Mutations in an antibody Fv against a Hydrogenimonas nucleotidyltransferase family protein

The target is a nucleotidyltransferase family protein from Hydrogenimonas: MAYLKSIKPDLKKKGIVTIALFGSYAKGDTSVYSDIDIAIKKEREFLKRFSPYDYFSTLNALRNDLVRHFHRPVDIFDLDSASPIKNIIEKEMIDA

The starting Fv, with each chain numbered sequentially: VH: EVQLQQSGPELVKPGASVKVSCKASGYIFRFTLMYWVKQSHGKSLEWIGYIIPSYGVISYNQKFKGKATLTVDKSSSTAFMHLNSLTSEDSAVYYCARLRLAIVGPTEYWGQGTSVTVSS VL: DIVLTQSPASLAVSLGQRATISCKASQSVTSGGVSHLNWYQQKPGQPPKLLIYAGFLLESAIPARFSGSGSGTDFTLNIHPVQEEDAATYYCQQTLSDTMTFGGGTKLEIK

The predicted pose of the binder on its target:
Amino acid sequence: MAYLKSIKPDLKKKGIVTIALFGSYAKGDTSVYSDIDIAIKKEREFLKRFSPYDYFSTLNALRNDLVRHFHRPVDIFDLDSASPIKNIIEKEMIDA
Amino acid sequence: EVQLQQSGPELVKPGASVKVSCKASGYIFRFTLMYWVKQSHGKSLEWIGYIIPSYGVISYNQKFKGKATLTVDKSSSTAFMHLNSLTSEDSAVYYCARLRLAIVGPTEYWGQGTSVTVSS
Amino acid sequence: DIVLTQSPASLAVSLGQRATISCKASQSVTSGGVSHLNWYQQKPGQPPKLLIYAGFLLESAIPARFSGSGSGTDFTLNIHPVQEEDAATYYCQQTLSDTMTFGGGTKLEIK
Repeated sequence: MAYLKSIKPDLKKKGIVTIALFGSYAKGDTSVYSDIDIAIKKEREFLKRFSPYDYFSTLNALRNDLVRHFHRPVDIFDLDSASPIKNIIEKEMIDA
Repeated sequence: EVQLQQSGPELVKPGASVKVSCKASGYIFRFTLMYWVKQSHGKSLEWIGYIIPSYGVISYNQKFKGKATLTVDKSSSTAFMHLNSLTSEDSAVYYCARLRLAIVGPTEYWGQGTSVTVSS
Repeated sequence: DIVLTQSPASLAVSLGQRATISCKASQSVTSGGVSHLNWYQQKPGQPPKLLIYAGFLLESAIPARFSGSGSGTDFTLNIHPVQEEDAATYYCQQTLSDTMTFGGGTKLEIK
């Protein structure tokens, strides 16, 4: 959580306004081998300021940074998408 | 490293049932979809359904409701697909897969496939 | 259900040339600026292998000669330069809806 809070200002400059932890780490039932699950939201009207390329470059850089910091596999989910598990994520996530 | 190991080939008679297993190694099932795909000889892939193991959440393709039943045993990290009332139309290779619905994430993993042959 | 129509059903391409495969969806698979469209390669006797996700992003360990483009309802997989090991059947898949669907496949042969 502390690291996620520390990178939040830079993410906001790149149009990512929410970063949250969910899944095993959010529920506290982790093992040393659990994946880290991250949910994000984009700023309103994101595509007025950023291209789809900018978006995926930012998310790929974020994923790589988190993998380097936590030494664990990291998955990033976009809550602005029509994901079949969106409702589950929103119930369990912990905003940074 | 993640591997999905499926049970071996099945040769069965019409009207029988079969249970295909898919054992996962090297990971925990949380927020990963385990899903199943049917591929009849010379045909495309058909999605059967998925299960989210940590919640027991299950979704089926309407075409396979009543035909397939998906379950999971978390203690053994094994997903199961039960096919009932088999007919020759059920003869296919069945794959399990770990699907990540993440926008950016590690690779998707597939089992090696299980051949089911329904001989009349 | 979202129907995915691939074209051509098969093609033969000379080594070193470009293979172009189309996938058209019956409705948009792009939501929130993200295309929920994947491309798979499948060789006989093997499971499908993910090549491209989110319409254009290469899966790790996939060679750069594979590329994806498109948005909304129209998507393209390009293979350039085509190599012998690229002989396979290629499928598009959408994951936007709860009922995920695949295209009918495109068989690529090397001349």

All structures here are computed models, and all binding outcomes are predictions rather than measurements.

Do heavy p.Phe29Ser, heavy p.Val104Asp and light p.Ser97Gly strengthen or weaken the modeled complex? They weaken it, so the starting design remains the current lead. Of the original residues, only heavy Val104 makes steady contact, resting against target Leu59 and Arg63 and sharing a backbone hydrogen bond with target Ile76. The variant has no reliable pose, but a charge beside that leucine is a plausible cost.

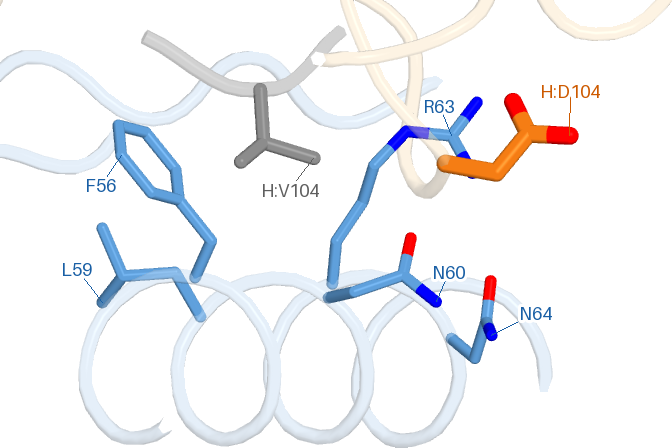
Heavy p.Val104Asp overlaid on the earlier pose, with the old side chain gray, the new one orange, and target residues including Leu59 and Arg63 blue. Here and below, any dashes link polar atoms that lie close in one sampled model; the description keeps to bonds found in a majority of the models.

How would heavy p.Arg100Gln with light p.Gly32Asn and p.Gly33Trp change predicted engagement? They weaken it and are dropped. Light Gly32 hydrogen-bonds through its backbone to target Lys42, light Gly33 grazes target Leu47, Pro52 and Phe56, and heavy Arg100 has no steady partner. The new placement is uncertain; replacing both glycines may restrict the loop's shape.

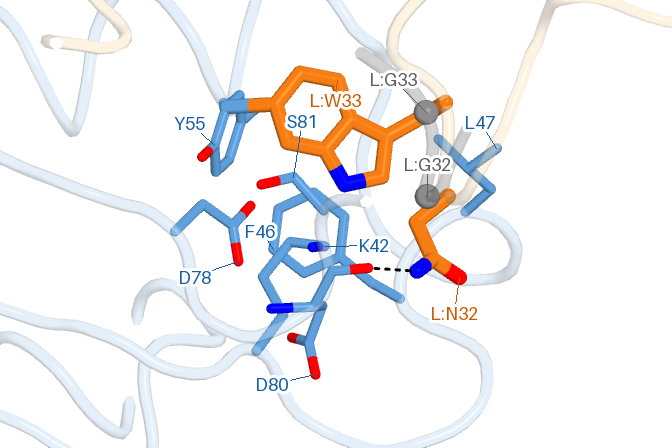
Light p.Gly33Trp and p.Gly32Asn near target Lys42, Phe46 and Leu47.

Following heavy p.Leu101Ser, heavy p.Gly105Leu and light p.Asp98His, how does the variant compare with the current lead? It is predicted to bind worse and is set aside. Heavy Leu101 lies against target Pro84, heavy Gly105 skims the target, and light Asp98 makes no lasting contact. Serine may give up useful hydrophobic surface, though no dependable pose confirms this.

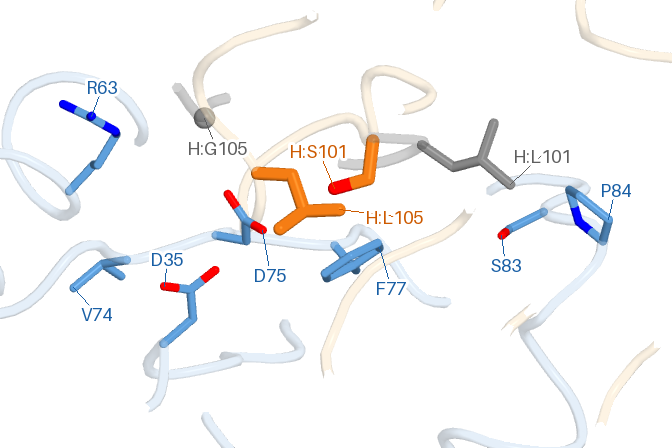
Heavy p.Leu101Ser and p.Gly105Leu overlaid on the earlier pose near target Arg63, Asp75 and Pro84.

Do heavy p.Ile28Ser, p.Ile52Ser and p.Arg98Phe make the predicted complex stronger or weaker? Weaker, so the lead stands. Heavy Ile28 and Ile52 meet target Ser34 and Ile85 respectively, while heavy Arg98 brushes target Asp35. Two small polar replacements probably sacrifice packing, but the variant cannot be placed with confidence.

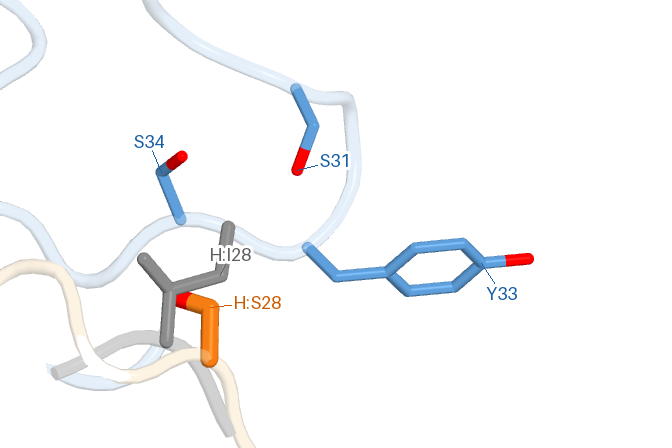
Heavy p.Ile28Ser overlaid on the earlier pose near target Tyr33 and Ser34.

How would heavy p.Val104Asp alone change modeled engagement? It weakens engagement and is discarded. This single mutation is enough to leave the pose unresolved. Valine likely suits target Leu59 and the hydrocarbon stem of target Arg63, whereas aspartate would pay to shed water there, despite the nearby positive charge.

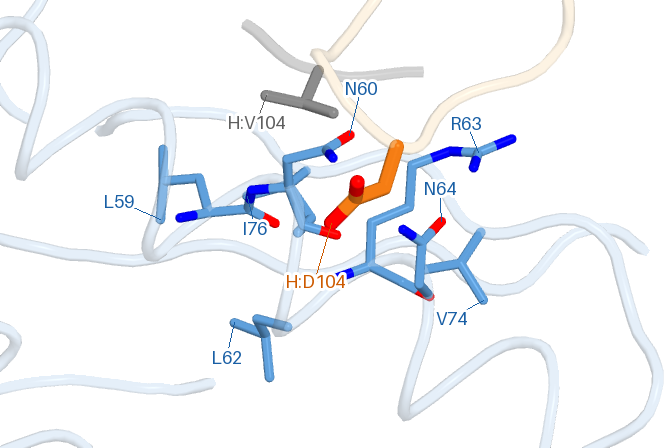
Heavy p.Val104Asp overlaid on the earlier pose near target Leu59, Arg63 and Ile76.

After heavy p.Tyr50Met, heavy p.Gly105Asn and light p.Leu57Pro, how does predicted binding compare with the lead's? It is better, and this variant becomes the current lead. Heavy Met50 keeps the contact with target Pro84, light Pro57 keeps that with target Phe56, and heavy Asn105 only grazes target Asn60 and Arg63. Elsewhere, heavy Phe31 gains packing against target Phe77 and Ile85, and heavy Ile52 against target Pro84, while two hydrogen bonds and another packing contact disappear. The interface may settle differently, but no single mutation can be credited.

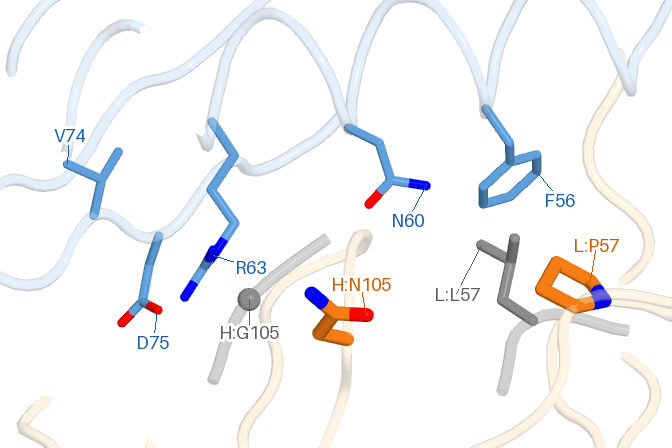
Light p.Leu57Pro and heavy p.Gly105Asn near target Phe56, Asn60 and Arg63.

Do heavy p.Phe31Tyr, heavy p.Met50Tyr and light p.Ser97Gly strengthen or weaken the computed complex? They strengthen it, and all carry forward. Heavy Tyr31 retains the ring's contacts with target Phe22, Asp37, Phe77 and Ile85 and adds a hydrogen bond to target Glu92. The restored heavy Tyr50 only brushes target Pro84, and light Gly97 now just reaches target Ala82. The added hydroxyl may help, though its effect is not isolated.

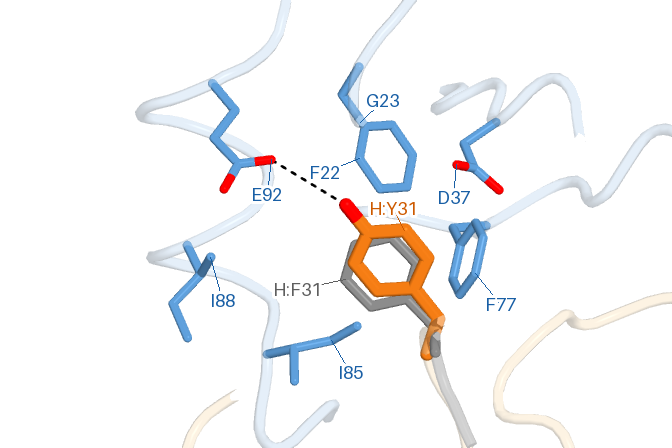
Heavy p.Phe31Tyr among target Phe22, Phe77, Ile85 and Glu92.

How would heavy p.Val57Leu and light p.Leu96Tyr alter predicted engagement? They strengthen it, giving a new lead. Heavy Leu57 reaches lightly to target Pro84, Ile85 and Ile88, where valine had no steady contact. Light Tyr96 turns a glancing touch on target Ala82 into packing. Light Ser31 and His36 also gain hydrogen bonds to the backbone of target Asp80 and Ala82 respectively, suggesting a closer fit around this loop.

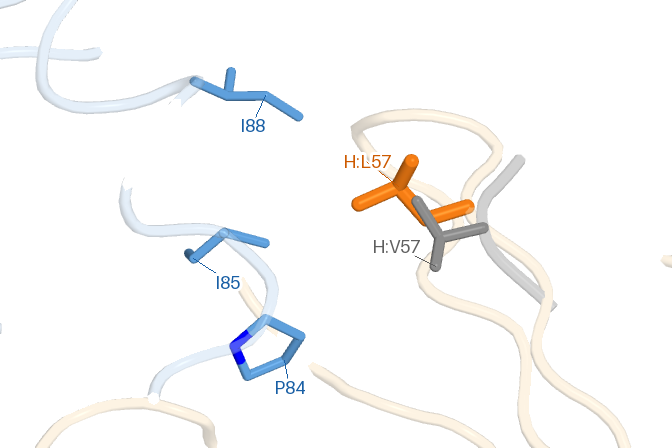
Heavy p.Val57Leu beside target Pro84, Ile85 and Ile88.

With heavy p.Ala102Tyr and light p.Ser31His and p.Gly97Ser, how does the variant compare with the current lead? Its predicted binding is far worse, and it is dropped. In the lead, heavy Ala102 sits against target Asp75, light Ser31 contacts target Asp80 and Ser81, and light Gly97 shares a backbone hydrogen bond with target Ala82. Each replacement is larger, so crowding is plausible, although no trustworthy pose emerges.

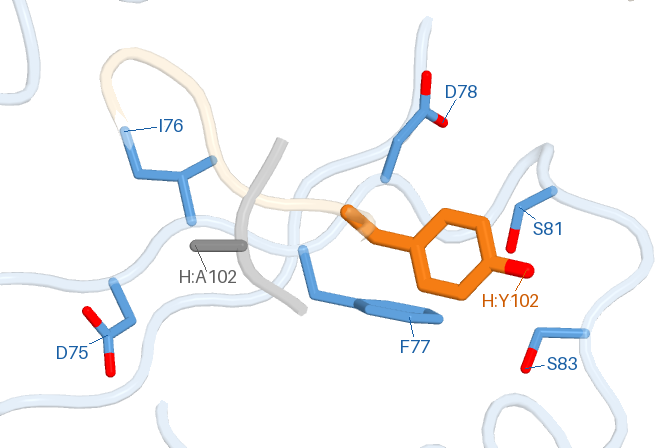
Heavy p.Ala102Tyr near target Asp75, Ile76 and Phe77.

Do heavy p.Val104Tyr and light p.His36Asn and p.Tyr96Leu strengthen or weaken the modeled complex? They weaken it greatly and are not kept. Heavy Tyr104 preserves valine's contacts and adds a hydrogen bond to target Asn60, and light Leu96 still meets target Ala82. However, light Asn36 loses histidine's hold on target Ser81 and Ala82, and light Ser31 and Val34 stop packing against that serine. Losses along this loop may outweigh the new bond.

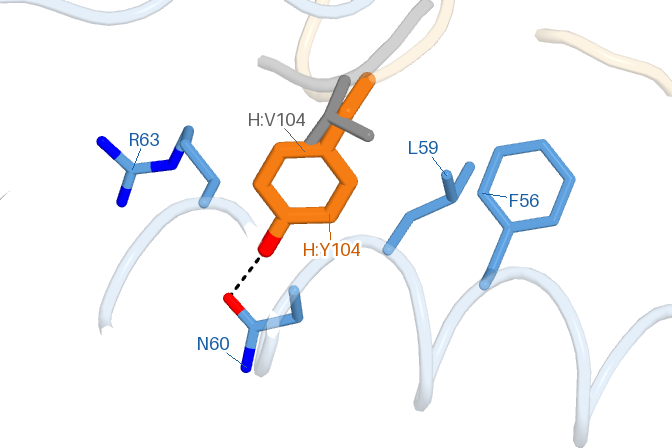
Heavy p.Val104Tyr beside target Leu59, Asn60 and Arg63.

How would heavy p.Arg30Leu, p.Ile52Leu and p.Tyr55Phe change expected engagement? They weaken it sharply, leaving the lead in place. The mutations remove the groups through which heavy Arg30 and Tyr55 hydrogen-bond to target Ser24 and Glu92, and reshape the side chain against target Pro84. The polar losses may matter, but the variant's pose is uncertain.

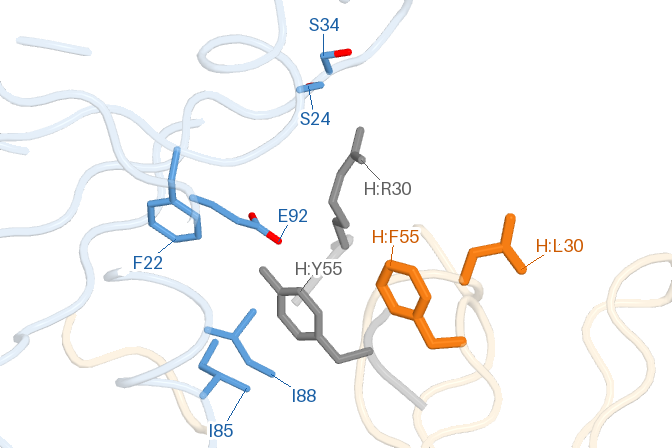
Heavy p.Tyr55Phe and p.Arg30Leu overlaid on the earlier pose near target Ser24, Ile88 and Glu92.

Following heavy p.Phe29Ser, heavy p.Tyr31His and light p.Gly33Leu, how does predicted binding compare? It is comparable, and the current lead stays. Heavy Ser29 remains peripheral, while heavy His31 keeps the ring contacts and hydrogen-bonds to target Asp37. Light Leu33 gains packing against target Lys42, Phe46, Leu47 and Tyr55, but light Gly32 loses its bond to that lysine. The added contacts bring no clear net benefit.

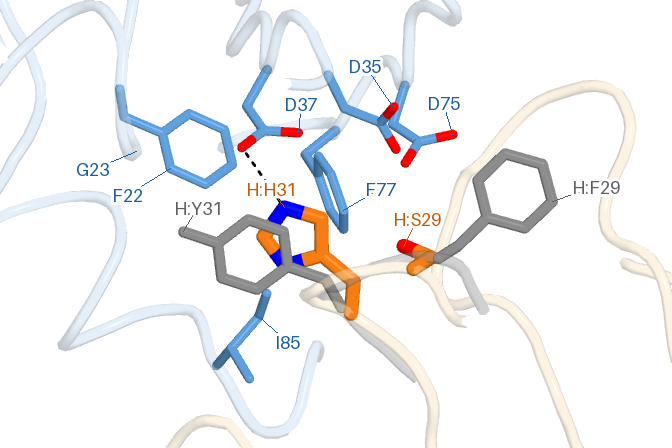
Heavy p.Tyr31His and p.Phe29Ser near target Phe22, Asp35, Asp37 and Phe77.

Do heavy p.Tyr50Ile, heavy p.Leu101Arg and light p.Gly32Asn make the computed complex stronger or weaker? Much weaker, so none is retained. Heavy Ile50, like tyrosine, only skims target Pro84. Heavy Arg101 trades leucine's packing on target Ile85 for glancing contacts, and light Asn32 touches target Lys42 without glycine's hydrogen bond. Heavy Tyr27 and Tyr31 lose contacts too. A charge probably suits the greasy patch around target Ile85 poorly.

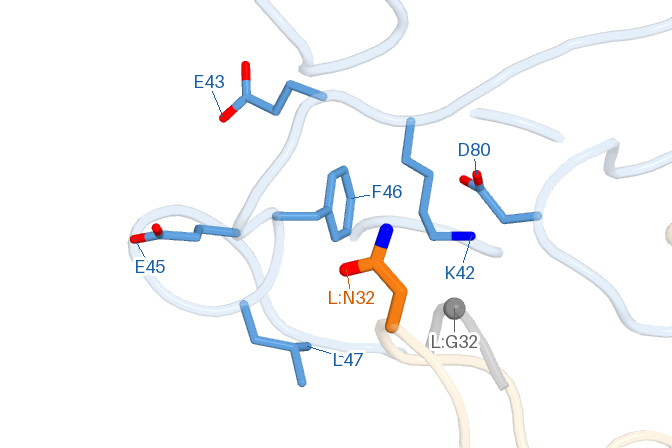
Light p.Gly32Asn near target Lys42, Phe46 and Asp80.

How would light p.Ser31Leu alone change predicted engagement? It strengthens engagement and joins the lead. Serine's hydrogen bond to the backbone of target Asp80 is lost, but leucine covers target Ala82 as well as Ser81. Nonpolar coverage appears to be worth more here than a bond that water could also supply.

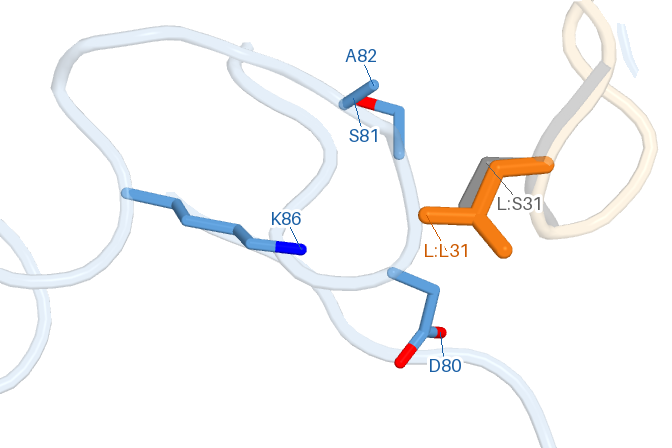
Light p.Ser31Leu beside target Asp80, Ser81 and Ala82.

After heavy p.Tyr27Leu, heavy p.Asn105Tyr and light p.His36Leu, how does the variant compare with the current lead? It is expected to bind far worse and is discarded. Heavy Tyr27 hydrogen-bonds to target Tyr33 and Asp35, light His36 bonds to the backbone of target Ala82, and heavy Asn105 merely grazes target Arg63. Leucine side chains cannot form such bonds, a likely cost, though the new pose is unresolved.

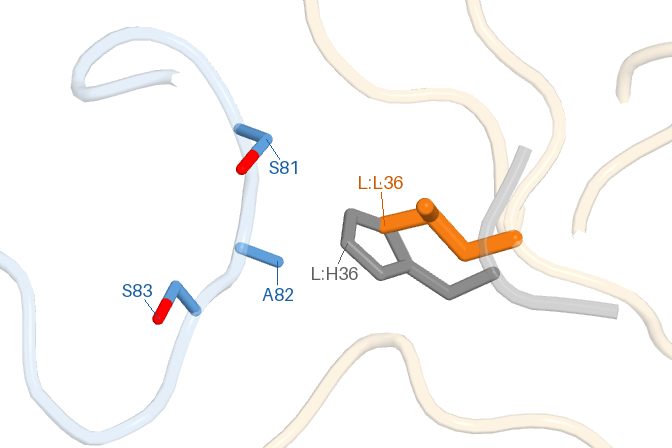
Light p.His36Leu overlaid on the earlier pose near target Ser81, Ala82 and Ser83.

Do heavy p.Tyr31Val and p.Arg100Leu strengthen or weaken the predicted complex? They weaken it severely, and the lead is unchanged. Heavy Val31 keeps only target Phe77 from tyrosine's broad set of partners, and heavy Leu100 loses arginine's salt bridge to target Asp75. Hydrogen bonds from heavy Tyr27 and Tyr55 also vanish. Either mutation, or both, could be responsible.

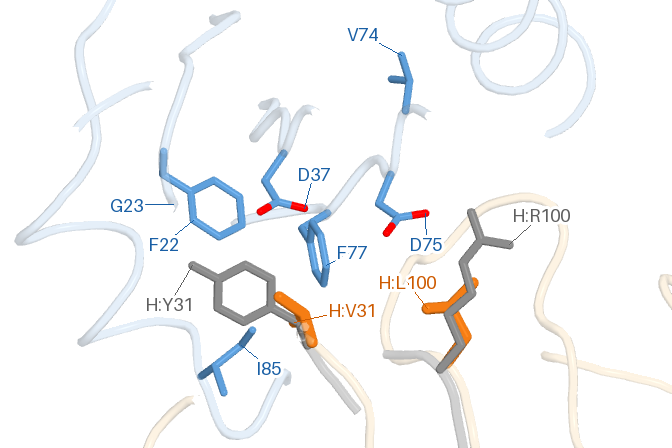
Heavy p.Tyr31Val and p.Arg100Leu near target Phe22, Asp75 and Phe77.

The best design overall carries heavy p.Phe31Tyr, p.Val57Leu and p.Gly105Asn with light p.Ser31Leu, p.Leu57Pro, p.Leu96Tyr and p.Ser97Gly. It has a confidently modeled interface and is predicted to bind far better than the start: VH: EVQLQQSGPELVKPGASVKVSCKASGYIFRYTLMYWVKQSHGKSLEWIGYIIPSYGLISYNQKFKGKATLTVDKSSSTAFMHLNSLTSEDSAVYYCARLRLAIVNPTEYWGQGTSVTVSS VL: DIVLTQSPASLAVSLGQRATISCKASQSVTLGGVSHLNWYQQKPGQPPKLLIYAGFPLESAIPARFSGSGSGTDFTLNIHPVQEEDAATYYCQQTYGDTMTFGGGTKLEIK

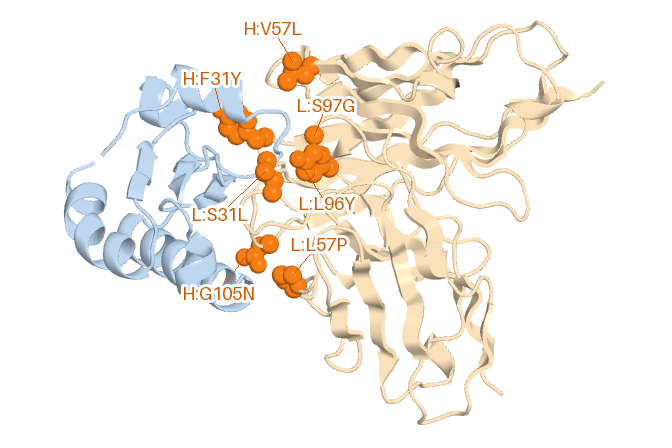
The whole final complex, with the target pale blue, the binder pale orange, and side chains that differ from the start as orange spheres.

The predictions favor a ring at heavy 31 against target Phe22, Phe77 and Ile85, with heavy Ile52, Tyr55, Leu57 and Leu101 covering the nonpolar surface of target Pro84, Ile85 and Ile88. Hydrophobic heavy Ile103 and Val104 meet target Phe56 and Leu59, and the isoleucine pairs its backbone with target Ile76. Light Ala54, Phe56 and Pro57 also surround target Phe56. Around target Ser81 and Ala82, the favored set is light Leu31, His36, Tyr96 and Gly97.

The models also favor keeping the polar links from heavy Tyr27, Tyr55 and Arg100 to target Asp35, Glu92 and Asp75 respectively, and from light Gly32 to target Lys42. They argue most directly against aspartate at heavy 104. Less certainly, because the mutations come in groups, they discourage a charge at heavy 101, bulk at heavy 102, a small side chain at heavy 31, and replacing light Gly32 or His36.